Target, a DUF1292 domain-containing protein from Paenibacillus: MNDNLVPVPLERLKETFGNEIELVAEDGRPEVYEIKAEFQLGPHVYASLQSAAMAKEQEVELFRVILSDSGEPQLETIEDDEEWELAAEAYDDLLFAGDEMP

Starting design, a 92-residue minibinder: SNYSRISAEIEELENGLYARVDYYRVKDGNAYDYIFRFLLYADEKGVVVIIKVLSAELNGEEIPREFGEKFVEKLLIKLTRVYRRLLKKRKQ

Modelled complex:
Amino acid sequence: MNDNLVPVPLERLKETFGNEIELVAEDGRPEVYEIKAEFQLGPHVYASLQSAAMAKEQEVELFRVILSDSGEPQLETIEDDEEWELAAEAYDDLLFAGDEMP
Amino acid sequence: SNYSRISAEIEELENGLYARVDYYRVKDGNAYDYIFRFLLYADEKGVVVIIKVLSAELNGEEIPREFGEKFVEKLLIKLTRVYRRLLKKRKQ
Repeated sequence: MNDNLVPVPLERLKETFGNEIELVAEDGRPEVYEIKAEFQLGPHVYASLQSAAMAKEQEVELFRVILSDSGEPQLETIEDDEEWELAAEAYDDLLFAGDEMP
Repeated sequence: SNYSRISAEIEELENGLYARVDYYRVKDGNAYDYIFRFLLYADEKGVVVIIKVLSAELNGEEIPREFGEKFVEKLLIKLTRVYRRLLKKRKQ
């Protein structure tokens, strides 16, 4: 993958679901996740999500965002570890894109 | 056009846990290449905190360490991810 890709912010998830979305956790229970960011990175769209439990441990989760047949955004697991890491790095870059320093 | 990139490396030495953070920024046609170094602490779960800023540089020149303090909260997710990656590699 090309390391020179620049993430571009998107708002489709928040426009559809608000600031939070409910997902089924690994233990099978529903859990609320804050939508931290959505962004285009090359040919793919990604989202970073965070539950309250993850926030305590300084974690985020990354998903691919795809569109359903009706045009509604859906989240898809990123199976490839290298793809996941690139998406996470892009999320980190977005956090530091502000005008706080020259 | 405007653009930013941030990367980090963590090294565990006998006397402590250390990070080097490279923060590269292009703004209005100018390049700003920051390098920060931090002393870290990690708890048993691998969650990282920054104890203090050890040094800061901009484009190869030393700058006041206080510049690194501006990024502490934003860096915790990235540094925790990097440190946990190191822990996984050490578990054979």

The site took in the target's acidic helical stretch from Glu85 to Phe96, the tail running on to Pro102, a patch from Glu57 to Val60, and a few N-terminal residues. The binder met it with a helix and several strands. All structures and effects here came from computation, and none was measured. Each trial was compared with the best design up to that point, called the reference.

## Trial 1: R81I

The binder's helical Arg81 lay against target Ala88 and formed a salt bridge with Asp92. Predicted binding after R81I was sharply reduced. The variant could not be placed on the target with confidence. A short, uncharged isoleucine cannot pair with Asp92, which probably cost the helix an anchor.

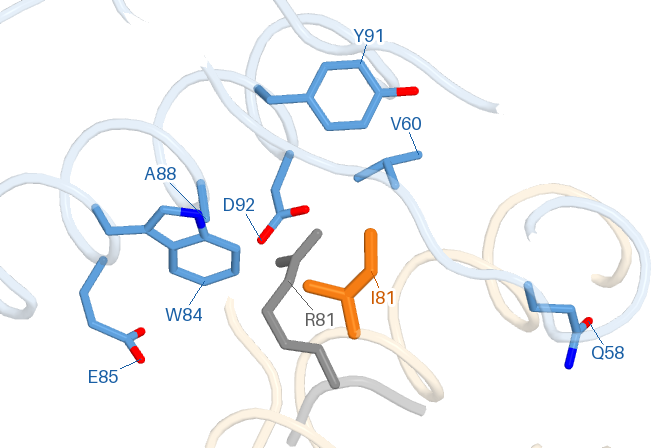
R81I near target Ala88 and Asp92, with the old side chain in gray, the new one in orange and target residues in blue. The close-ups each come from a single predicted structure, whose polar contacts are dashed; the text follows the consensus of the predictions, so the two can differ.

## Trial 2: R5L

Arg5, on the binder's first strand, hydrogen-bonded to the backbone of target Asp3. R5L rendered the binder neither more nor less potent in the prediction. Leucine only grazed target Asp93, so the lost bond had apparently contributed little. The starting design remained the reference.

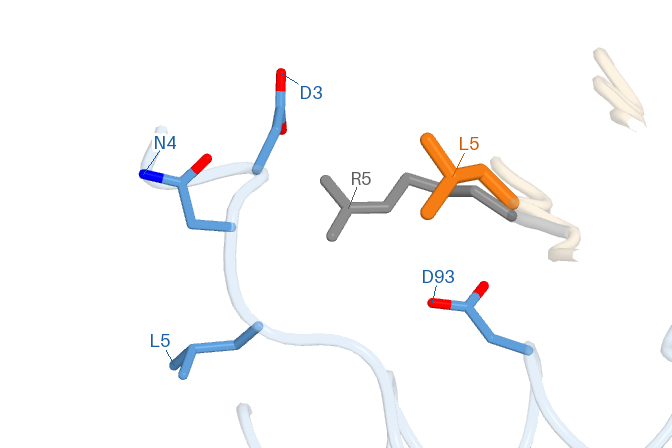
R5L near target Asp3, Asn4 and Asp93.

## Trial 3: R5K

The same arginine, with its bond to target Asp3, was swapped for lysine. R5K seemed not to matter for modelled binding. Lysine formed a salt bridge with target Asp93, but exposed charge pairs compete with water, which may be why it earned nothing.

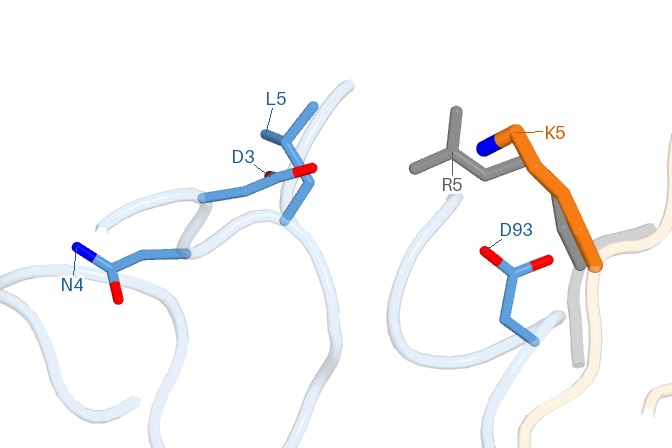
R5K near target Asp3, Asn4 and Asp93.

## Trial 4: F71V

Phe71, in the binder's helix, rested on target Phe96 and Met101. It would seem that F71V left predicted affinity higher. Valine kept both partners, while binder Ser4 gained contact with Phe96 and Tyr23 with Met101. The smaller side chain may have let the target's tail settle closer. This variant became the reference.

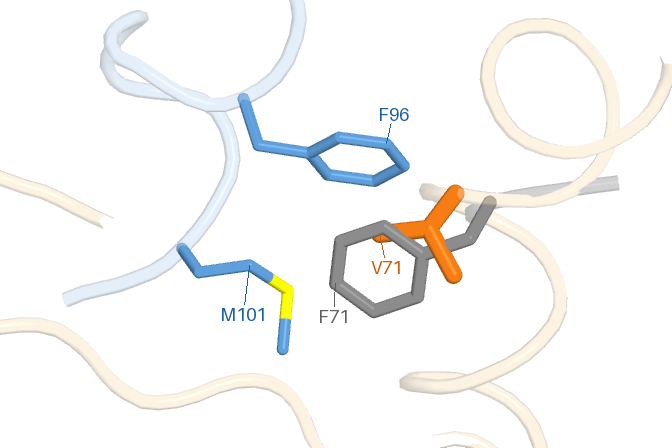
F71V near target Phe96 and Met101.

## Trial 5: R25W

In the reference, Arg25 on the binder's second strand hydrogen-bonded to the backbone of target Phe96, Gly98 and Met101. R25W was evaluated, and the computed call was unfavorable. Tryptophan leaned on Asp99 and Met101 without those bonds, and binder Phe67 and Lys70 lost Met101. A rigid ring was probably a poor substitute for a flexible, charged donor that could reach backbone carbonyls.

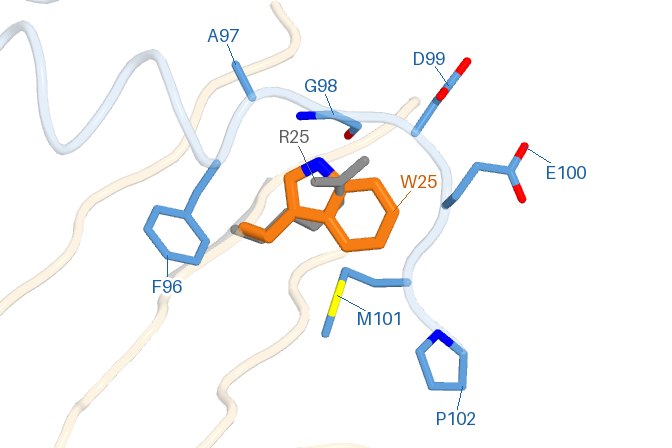
R25W beside the target's tail, Phe96 to Pro102.

## Trial 6: Y3L/L75M/R85D

Binder Tyr3, on the first strand, touched target Val6. In the helix, Leu75 touched target Phe96 and Arg85 paired with target Glu85. The modelled interaction with the Y3L/L75M/R85D variant suffered badly. Leu3 and Met75 kept the same partners, but Asp85 held no stable contact. Charge repulsion from Glu85 was plausible, though the trial could not separate the three swaps.

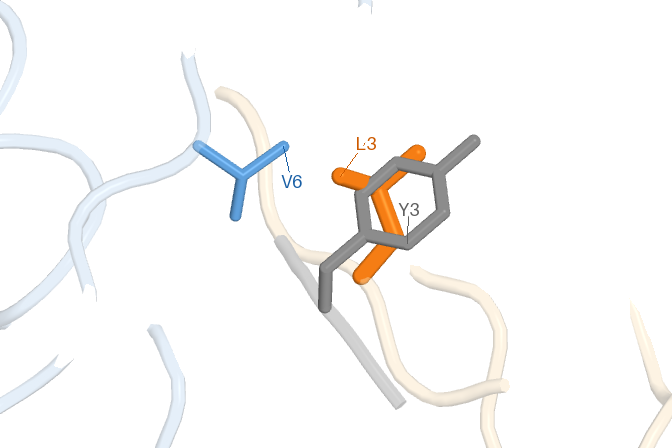
Y3L near target Val6.

## Trial 7: Y23L

Tyr23, on the binder's second strand, contacted target Phe96 and Met101 and hydrogen-bonded to the Phe96 backbone. Predicted binding after Y23L improved. Leucine kept only the nonpolar contact with Phe96. Around it, binder Arg25 picked up Met101, Phe67 moved from Met101 to Pro102, and Lys74 gained Leu95, although other tail contacts were lost. A compact fit around Phe96 may have been worth more than the hydroxyl's bond. Y23L joined F71V in the reference.

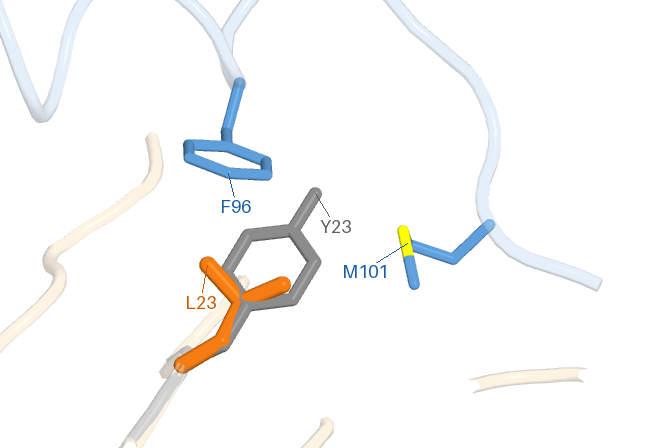
Y23L near target Phe96 and Met101.

## Trial 8: I77V

The binder's helical Ile77 sat against target Gln58 and Val60. I77V left the binder's predicted potency about the same. Valine reached both residues, suggesting that the extra carbon was dispensable. The reference was unchanged.

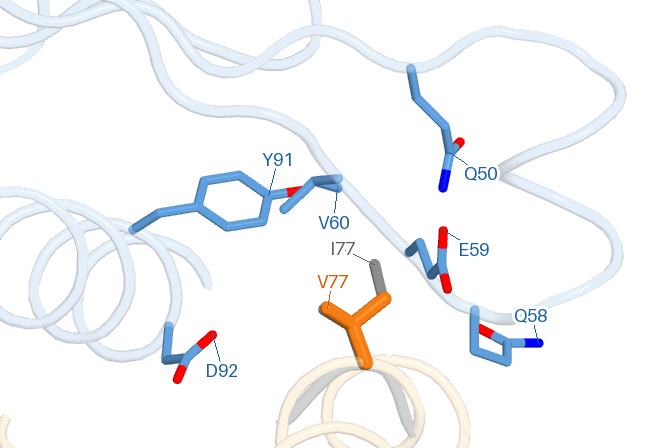
I77V near target Gln58 and Val60.

## Trial 9: L23Y/R25Q/V47L

Binder Leu23 touched target Phe96, while Arg25 bonded to that residue's backbone and lay on Met101. Val47, on the fourth strand, met target Glu57 and Gln58. L23Y/R25Q/V47L seemed to hurt modelled binding. Tyr23 recovered its earlier contacts and Leu47 kept valine's partners, but Gln25 only brushed Gly98 and Met101. New hydrogen bonds to Gln58 did not compensate. Undoing Y23L and losing the grip at 25 were both plausible causes.

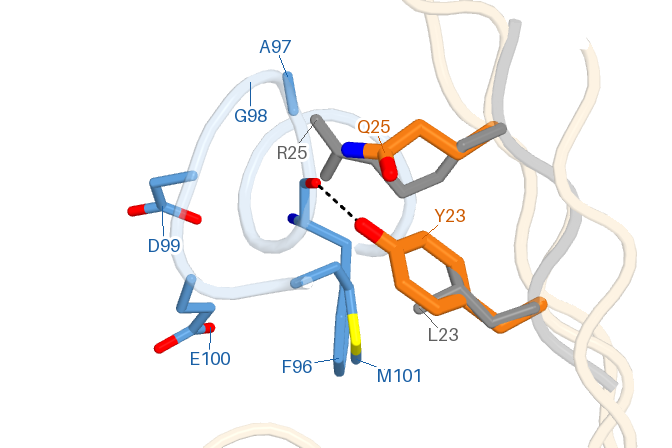
R25Q and L23Y beside target Phe96 to Met101.

## Trial 10: L75M

Binder Leu75, which rested on target Phe96, was now swapped alone. L75M appeared to leave predicted affinity lower. Methionine still touched Phe96, so the contacts offered no explanation. Its greater flexibility may have been a cost, here and perhaps in trial 6.

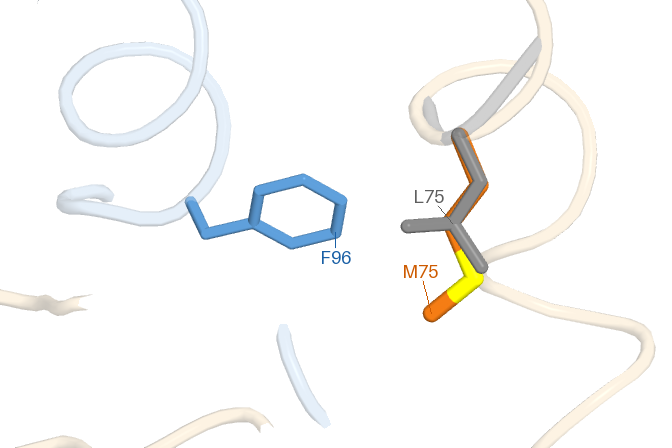
L75M near target Phe96.

## Trial 11: S4T/R25D/I77R

Binder Ser4, on the first strand, and Arg25 both bonded to the backbone of target Phe96, and Ile77 touched Gln58 and Val60. The computed call on S4T/R25D/I77R was strongly unfavorable. No reliable bound arrangement emerged. Aspartate would face an acidic tail with no hydrogen bond to donate, and arginine might crowd Val60, but no single swap could be blamed.

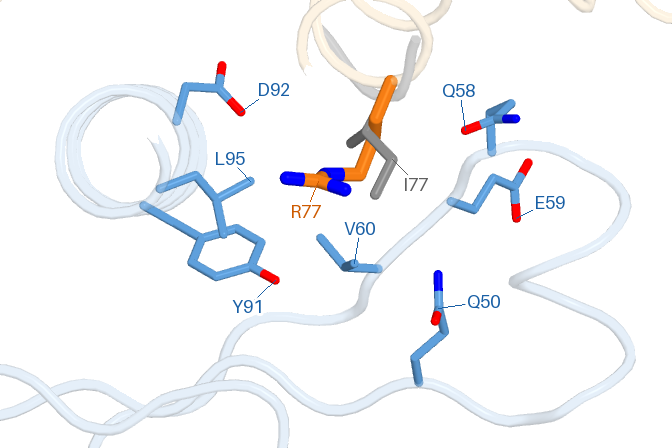
I77R near target Gln58, Glu59 and Val60.

## Trial 12: R5Y/F36Y/I77N

Binder Arg5 bonded to the backbone of target Asp3 and Asn4, Phe36 on the third strand had no lasting contact, and Ile77 lay on Gln58 and Val60. The predicted interaction with the R5Y/F36Y/I77N variant suffered. Tyr5 skimmed Asp93 and Tyr36 found no partner. Asn77 hydrogen-bonded to Gln58 and still touched Val60, but binder Ser4 lost its bond to Phe96 and Arg84 its salt bridge to Glu57. Burying a polar amide at 77 may have been costly, though that swap was not isolated.

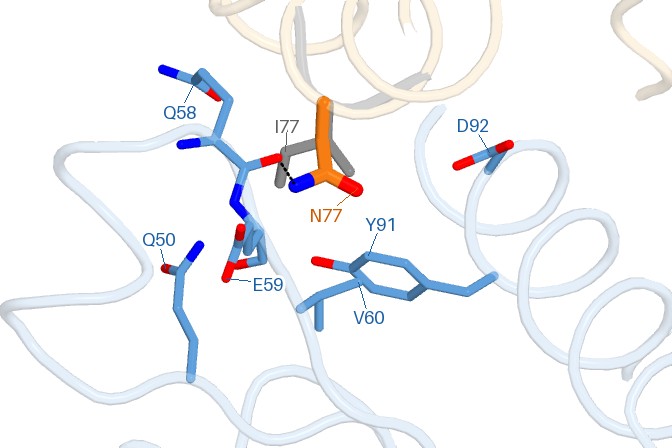
I77N near target Gln58, Glu59 and Val60.

## Trial 13: R25K

Binder Arg25 bonded to the backbone of target Phe96 and lay on Met101. Modelled binding after R25K was essentially unchanged. Lysine bonded to the backbone of Phe96, Gly98 and Met101 and touched Pro102. Either long, positive side chain seemed able to hold the tail. The reference kept arginine.

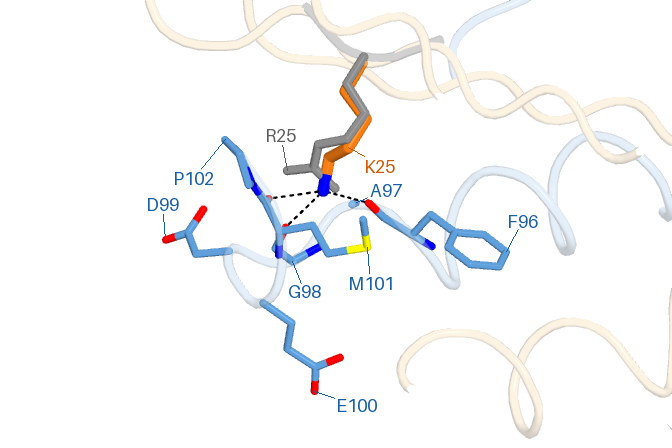
R25K beside target Phe96 to Pro102.

## Trial 14: N15D

Asn15, in a binder loop, had no persistent contact with the target. N15D made the binder neither more nor less potent by prediction. Aspartate made no contact either, and its charge was probably too distant to matter.

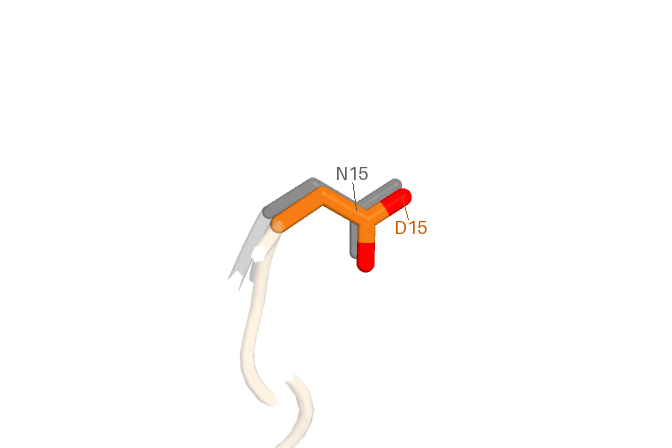
N15D, with no target residue close enough to be drawn.

## Trial 15: R25K/I77V/R84K

Binder Arg25 held target Phe96 and Met101, Ile77 touched Gln58 and Val60, and the helical Arg84 formed salt bridges with Glu57 and Glu59. R25K/I77V/R84K seemed to help predicted binding. Lys25 bonded to the backbone of Phe96, Gly98 and Glu100, Val77 kept both partners, and Lys84 paired only with Glu59. Binder Tyr32 gained Met101 and Phe36 gained Pro102, while Val71 lost Met101. The first two swaps had each been neutral alone, so the gain could have come from R84K or from the combination. All three entered the reference.

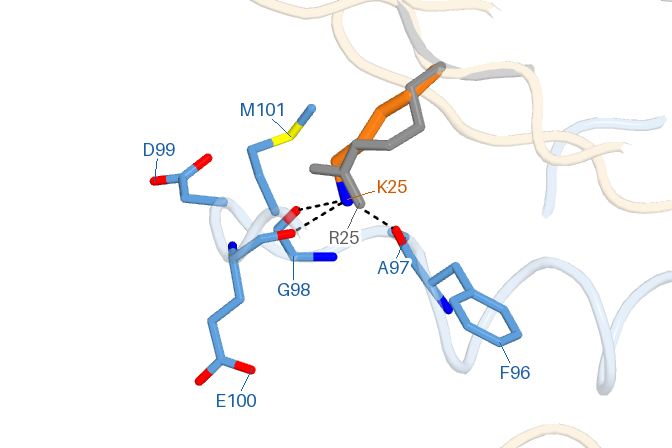
R25K beside target Phe96, Gly98, Glu100 and Met101.

## Trial 16: F67M

The binder's helical Phe67 rested on target Pro102. F67M seemed to leave computed affinity where it was. Methionine made only glancing contact with Met101 and Pro102, suggesting that a ring at the tail's tip added little. The swap was not kept.

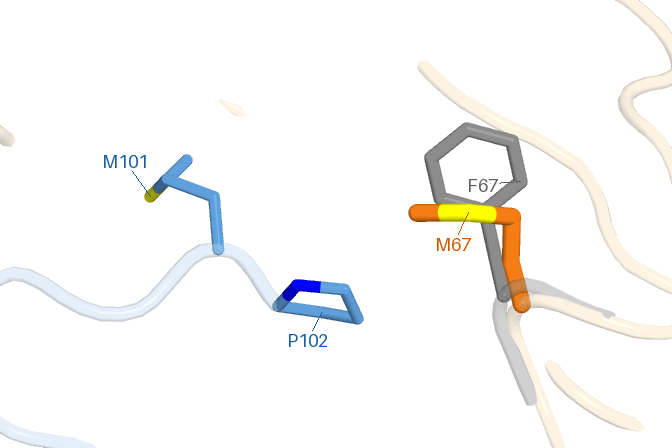
F67M near target Met101 and Pro102.

## The resulting design

The best design came from trial 15 and carried Y23L/R25K/F71V/I77V/R84K. It was predicted to bind far better than the start, with a confidently modelled interface.

Final sequence: SNYSRISAEIEELENGLYARVDLYKVKDGNAYDYIFRFLLYADEKGVVVIIKVLSAELNGEEIPREFGEKVVEKLLVKLTRVYKRLLKKRKQ

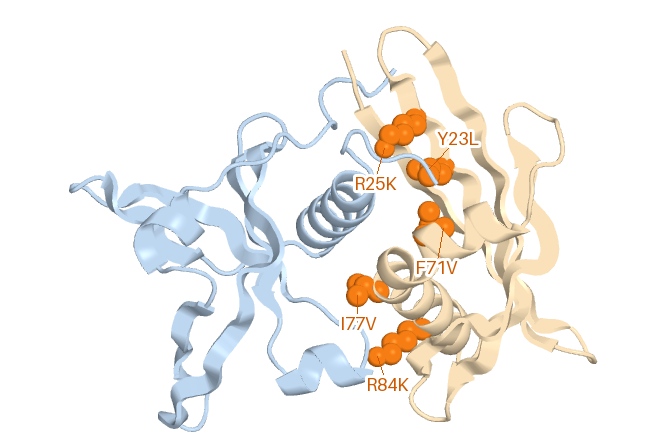
The final complex, with the target in pale blue, the binder in pale orange and the side chains that differ from the start as orange spheres.

The predictions favored compact aliphatic side chains around target Phe96: leucine at binder 23, valine at 71 and leucine at 75, alongside the untested Ile6. They also favored long, positive side chains facing the acidic surface, with lysine or arginine at binder 25 to hold the tail's backbone and arginine at 81 to pair with Asp92. The best design also paired Lys78 with Asp92 and Lys84 with Glu59. Valine or isoleucine suited binder 77, against target Gln58 and Val60, while 5, 15 and 67 tolerated the single swaps tried.

The predictions argued against aromatic rings at binder 23 and 71, tryptophan at 25, methionine at 75 and isoleucine at 81. On the weaker evidence of combined swaps, they also discouraged aspartate at 25 or 85, glutamine at 25, and arginine or asparagine at 77.